Client: The target is a bacterial (R)-specific enoyl-CoA hydratase.

Target sequence: MARLKSISYDELEVGTTGSFSKTLGEREIVLYAETSGDNNPLHFDEDYAGQTMFKGRIAHGMWSAGLISTCIGTVMPGPGSIYMGQALVFKFPVKIGDTLTATLTVKQKLEKRKSVVIDCQVRNQDGKLVVCGDAKVIPPSRSAEIEVPKLPLIQIDGLD

Starting binder sequence: QLSKDDRDSVDYFEKQLLEWAKEKGLDVDEVRKRFEELVEEIEKNGEKYTIFALAVQLYYDLV

The predicted pose of the binder on its target:
Amino acid sequence: MARLKSISYDELEVGTTGSFSKTLGEREIVLYAETSGDNNPLHFDEDYAGQTMFKGRIAHGMWSAGLISTCIGTVMPGPGSIYMGQALVFKFPVKIGDTLTATLTVKQKLEKRKSVVIDCQVRNQDGKLVVCGDAKVIPPSRSAEIEVPKLPLIQIDGLD
Amino acid sequence: QLSKDDRDSVDYFEKQLLEWAKEKGLDVDEVRKRFEELVEEIEKNGEKYTIFALAVQLYYDLV
Repeated sequence: MARLKSISYDELEVGTTGSFSKTLGEREIVLYAETSGDNNPLHFDEDYAGQTMFKGRIAHGMWSAGLISTCIGTVMPGPGSIYMGQALVFKFPVKIGDTLTATLTVKQKLEKRKSVVIDCQVRNQDGKLVVCGDAKVIPPSRSAEIEVPKLPLIQIDGLD
Repeated sequence: QLSKDDRDSVDYFEKQLLEWAKEKGLDVDEVRKRFEELVEEIEKNGEKYTIFALAVQLYYDLV
């Protein structure tokens, strides 16, 4: 049984880090396209994408950025965090088979609203910076340990 | 001067643009010149857009 931990504003320190990794596969492309409605052929159609300078499909930029949200919500500060906003830039494309790691570091604590500014970097397996920028987050008021919810089974015809 | 991370982007996009341009029968030297001018502008003046965005813009200008 997996549990998630959260870190309160009072316990967070500047320099506190967290990370989350995920590999892009066919399943991730299909599910993101379905849930977002973004079926841009650059992400989805191998023949189309193969004719571009990318020589194949690349991830939706927001799939890569979404790993920052996962890290905020499940790792650091963890459950109970309120994701207020972000300014991100995209620097490197992501290909099927790439493993991305989001690394988040508390950059600043702001006492007025008990919020934090988090430095966010997403790098691939070769150390190339894919997405970077700052996130503004309100951490939970109390640290906690929470059981992981069970997600429904999802099967994709032809892949599963 | 460009950071290591920005240099990684320059190296990637230059390779991709030039290989694509060659495959499409475009003037590879002209594409290289245009891309290097974009990189030089970022180095000199601190461009608001990323190398990624400008490389894609150049690609679209060539299609």

Consultant: All the structures and binding effects discussed here are computed predictions, with no experimental measurement behind them.

Client: The first round changes binder Tyr59 to His, in helix 3. What happens?

Consultant: The substitution is predicted to be neutral, so the starting design remains the parent, the best design so far. Histidine rests against target Thr52 and Met53 as tyrosine does, suggesting that a smaller polar ring can do the same job.

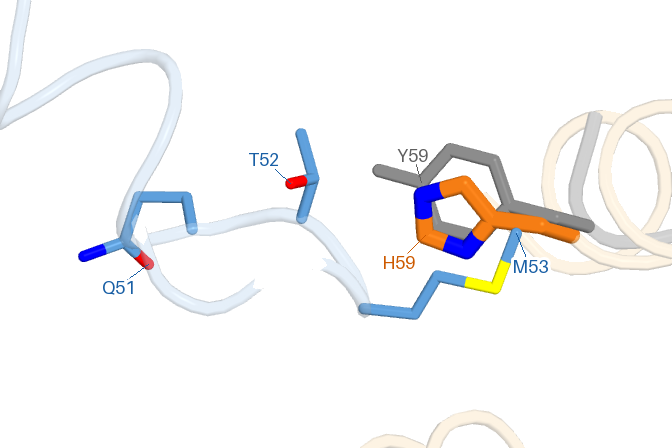
Binder Tyr59 to His, with the old side chain gray, the new one orange, and target Gln51, Thr52 and Met53 blue. Here and below, any dashes link polar atoms that lie close in one sampled model; some don't hold up in repeat predictions, and the text doesn't count them.

Client: What about Asp5 to Thr, in the binder's helix 1?

Consultant: It is expected to reduce affinity sharply. Aspartate forms a salt bridge with target Arg123 and touches Leu129. With threonine, the binder cannot be placed reliably, so the lost charge pairing is only a plausible cause.

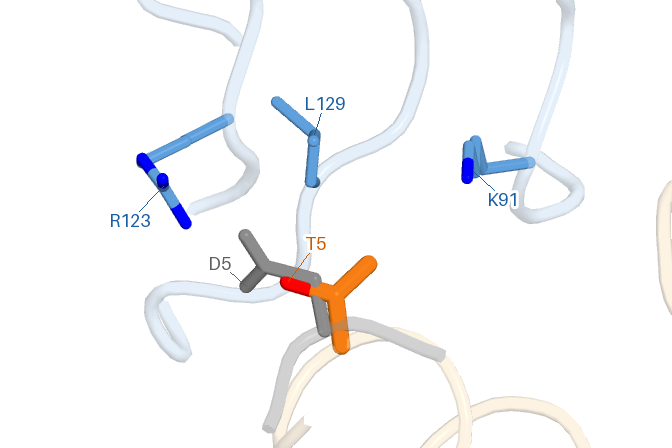
Binder Asp5 to Thr, with target Lys91, Arg123 and Leu129.

Client: And Tyr12 to Asn, along the same helix?

Consultant: That comes out behind in the prediction. Tyrosine covers target Phe92 and Pro93, whereas the smaller asparagine reaches only Phe92. Binder Gln16 also loses its hydrogen bond to the backbone of target Met53.

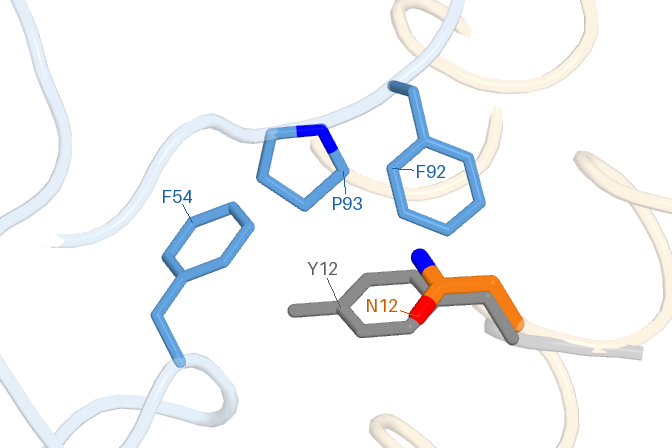
Binder Tyr12 to Asn, with target Phe54, Phe92 and Pro93.

Client: How does binder Tyr59 to Leu fare?

Consultant: It is predicted to be highly damaging. No dependable bound arrangement emerges to compare with tyrosine's contacts on target Thr52 and Met53. Since histidine is tolerated, a branched, wholly nonpolar side chain may suit this loop poorly.

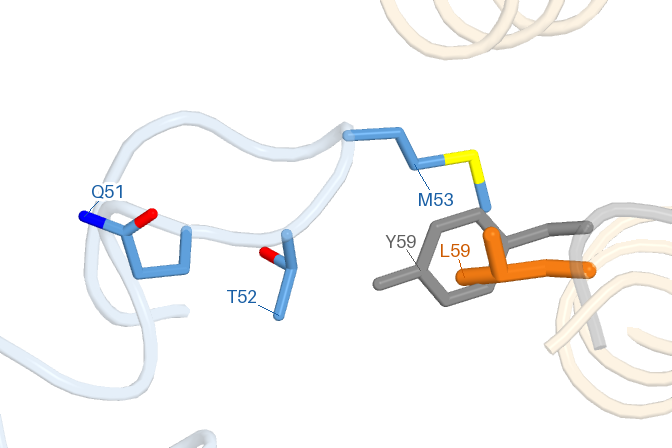
Binder Tyr59 to Leu, with target Gln51, Thr52 and Met53.

Client: What does Phe13 to Val do in helix 1?

Consultant: It is predicted to diminish binding. The binder's ring lies against target Met53, Phe54 and Pro93, while valine only grazes Met53 and seems too short for this hydrophobic patch. Binder Phe52 also loses contact with target Phe90.

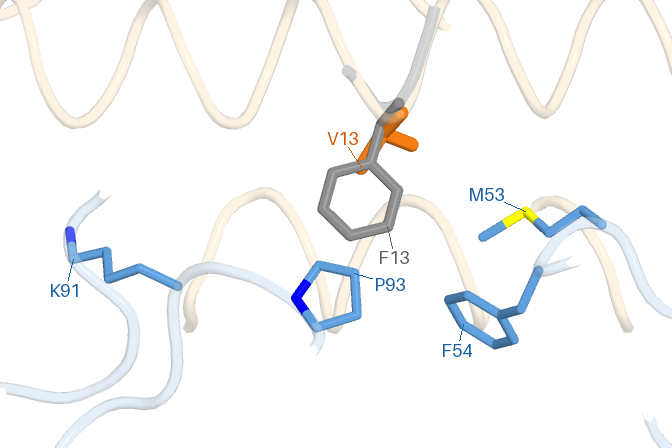
Binder Phe13 to Val, with target Met53, Phe54, Lys91 and Pro93.

Client: And binder Tyr59 to Glu?

Consultant: This is predicted to boost binding, and it becomes the parent. Glutamate keeps the contacts with target Thr52 and Met53 and adds a hydrogen bond to the Met53 backbone, probably because its length allows both. Elsewhere, binder Glu19 gains a salt bridge with target Lys55, and binder Val56 meets target Phe54.

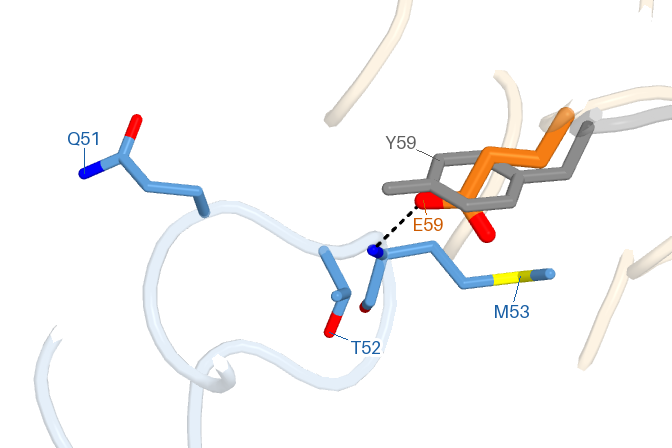
Binder Tyr59 to Glu, with target Gln51, Thr52 and Met53.

Client: On that parent, what follows from Phe52 to Asp, in helix 3?

Consultant: The substitution is predicted to be severely deleterious. Phenylalanine nestles among target Phe54, Phe90, Lys91, Phe92 and Pro93. The aspartate variant's placement is uncertain, but a small charged group is presumably a poor match for this largely hydrophobic surface.

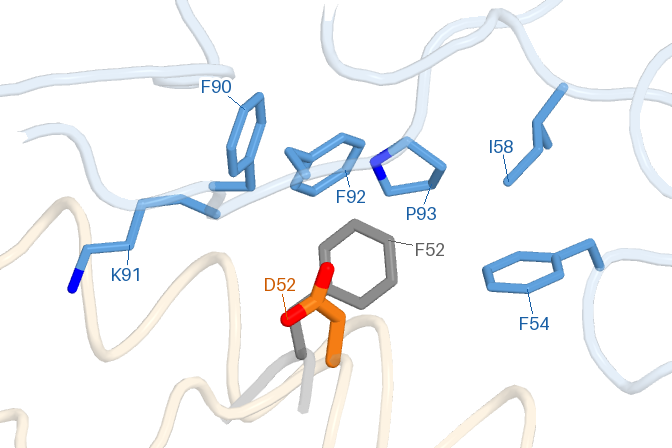
Binder Phe52 to Asp, with target Phe54, Ile58 and Phe90 through Pro93.

Client: What about Gln16 to Met, in helix 1?

Consultant: It is predicted to be tolerated, with no clear gain, so the parent stays. Glutamine touches target Met53 and hydrogen-bonds to its backbone. Methionine gives up that bond but spreads across Met53, Phe54 and Lys55, which may compensate.

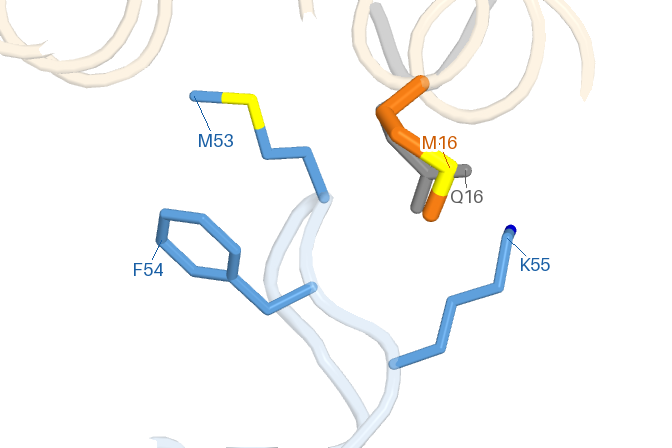
Binder Gln16 to Met, with target Met53, Phe54 and Lys55.

Client: How does binder Phe13 to Val behave with Glu59 present?

Consultant: It again comes out behind in the prediction. The ring's contacts with target Met53, Phe54 and Pro93 disappear, and valine makes no lasting ones. Binder Phe52 also loses target Phe90 and Phe92, hinting that one binder ring helps seat the other.

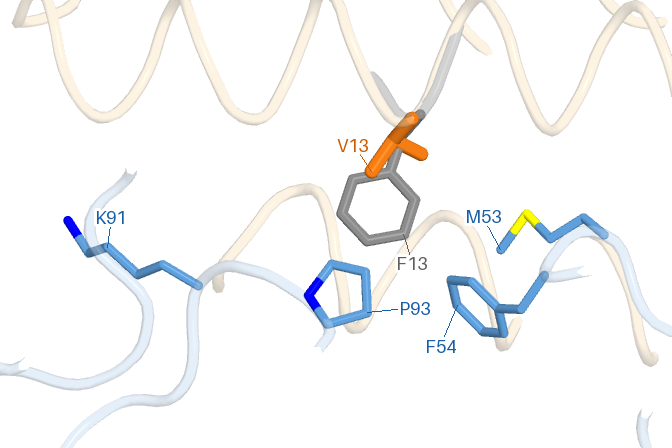
Binder Phe13 to Val in the Glu59 parent, with target Met53, Phe54, Lys91 and Pro93.

Client: And Phe13 to Gln at the same site?

Consultant: Glutamine is expected to reduce affinity greatly. It finds no stable partner, probably because a polar amide cannot replace the ring on that hydrophobic patch. The interface shifts too: binder Leu17 and Val56 leave target Met53, and binder Trp20 leaves target Thr52. New contacts from binder Tyr49 and Ala55, to target Val89 and Met53 respectively, apparently fail to compensate.

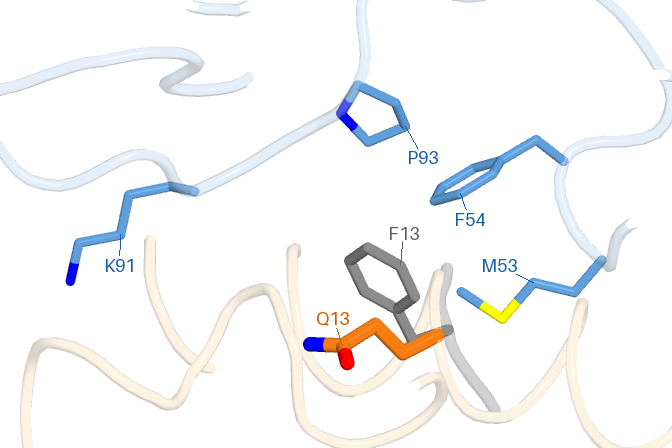
Binder Phe13 to Gln, with target Met53, Phe54, Lys91 and Pro93.

Client: The next round takes binder Glu59 to Asp. What is the result?

Consultant: It falls far behind the parent in the prediction. Aspartate still touches target Met53 but loses the backbone hydrogen bond and the contact with target Thr52. The charge is unchanged and the chain is one carbon shorter. Together with the tyrosine, histidine and leucine results, this suggests a need for both polarity and reach.

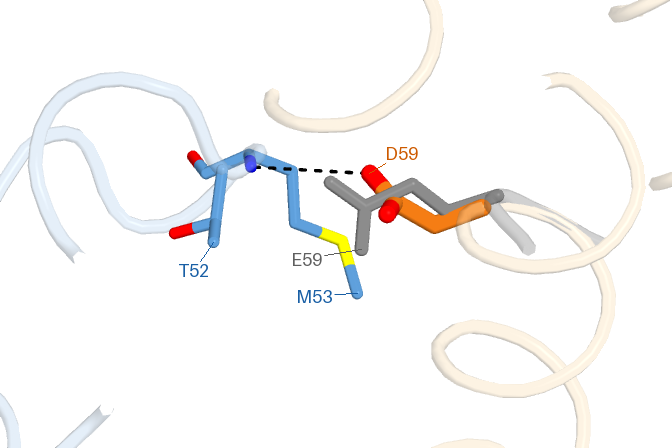
Binder Glu59 to Asp, with target Thr52 and Met53.

Client: What about Thr50 to Ile, in a binder loop?

Consultant: It is predicted to be deleterious. Threonine leans on target Val89, but isoleucine, although more hydrophobic, holds no consistent contact. Binder Phe13 also loses target Pro93, so the substitution may alter how the binder sits.

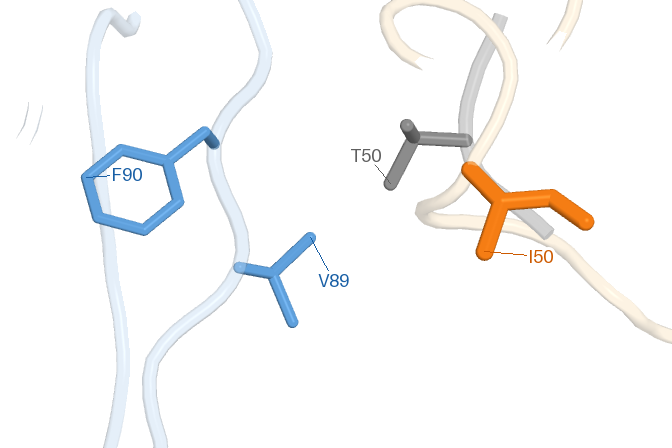
Binder Thr50 to Ile, with target Val89 and Phe90.

Client: How does binder Phe52 to Leu compare?

Consultant: Leucine is expected to reduce affinity. It retains target Lys91 and Phe92 but misses Phe54, Phe90 and Pro93. Hydrophobicity alone seems insufficient without the breadth of the ring.

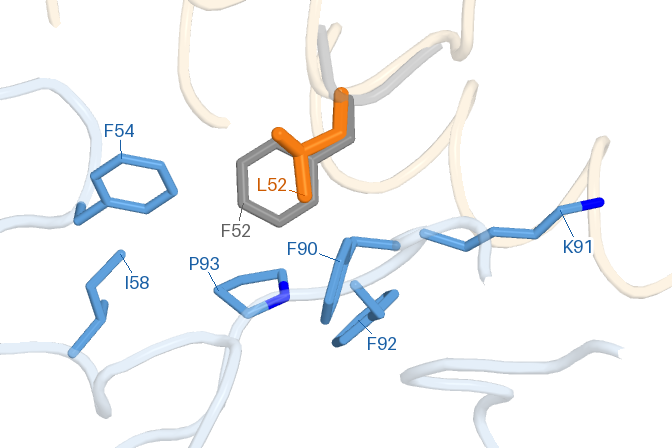
Binder Phe52 to Leu, with target Phe54, Ile58 and Phe90 through Pro93.

Client: And Gly46 to Pro, in a binder loop?

Consultant: This is predicted to be beneficial, and it joins Glu59 in the new parent. Neither glycine nor proline engages the target steadily, so contacts do not explain the gain. Proline restricts the backbone and might hold the loop in a useful shape.

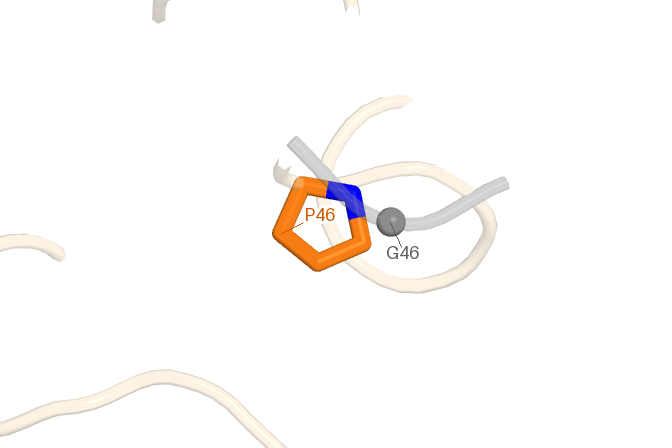
Binder Gly46 to Pro, with no target residue near enough to be drawn.

Client: What does Leu17 to Ala do in helix 1?

Consultant: It is predicted to diminish binding. Leucine presses against target Met53, which alanine scarcely reaches, so the likely cost is lost hydrophobic packing.

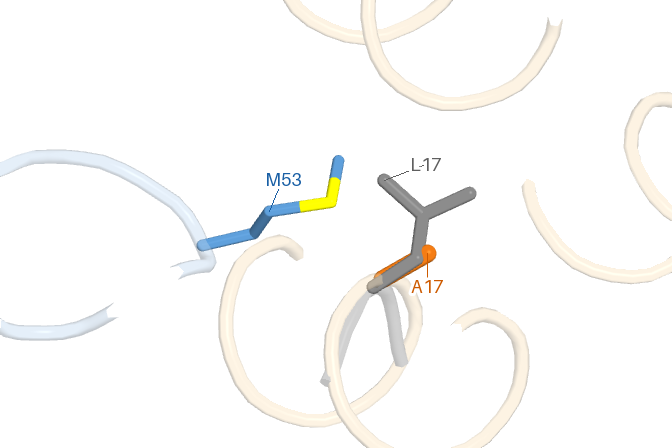
Binder Leu17 to Ala, with target Met53.

Client: And binder Leu17 to Ser?

Consultant: Serine also comes out behind in the prediction. It only brushes target Met53, and binder Glu59 loses contact with target Thr52. Like alanine, it appears too small to stand in for leucine.

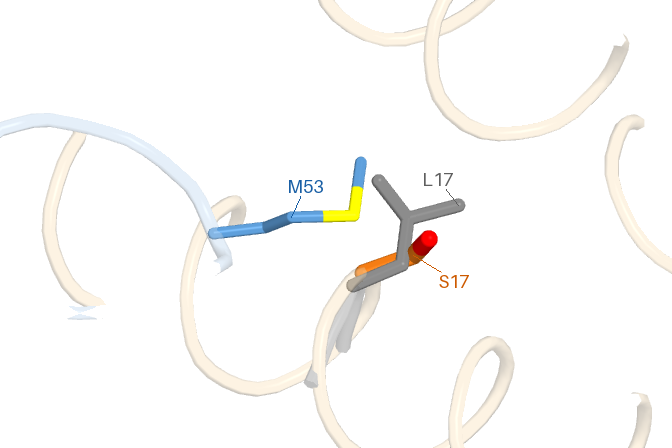
Binder Leu17 to Ser, with target Met53.

Client: Which design is best overall?

Consultant: The one carrying Tyr59 to Glu and Gly46 to Pro comes out far ahead of the start in the prediction, with a confidently modelled interface.

Its sequence is: QLSKDDRDSVDYFEKQLLEWAKEKGLDVDEVRKRFEELVEEIEKNPEKYTIFALAVQLEYDLV

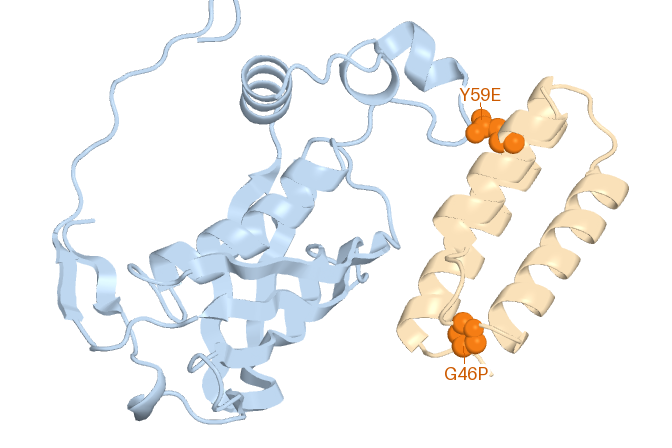
The whole final complex, with the target pale blue, the binder pale orange, and the substituted Pro46 and Glu59 side chains as orange spheres.

Client: So what does this target want from a binder?

Consultant: The predictions favor aromatic rings at binder positions 12, 13 and 52, covering the patch formed by target Met53, Phe54, Phe92 and Pro93, with binder Leu17 adding hydrophobic bulk against Met53. At binder position 59 they favor a polar side chain with reach, preferably glutamate, which bonds to that methionine's backbone. Position 16 accepts glutamine or methionine.

They also favor keeping binder Asp5 opposite target Arg123, one of several salt bridges from acidic residues on helix 1, along with threonine and proline at binder loop positions 50 and 46. They argue against shrinking the binder's three rings or Leu17, and most strongly against glutamine at 13, aspartate at 52, threonine at 5, and leucine or aspartate at 59.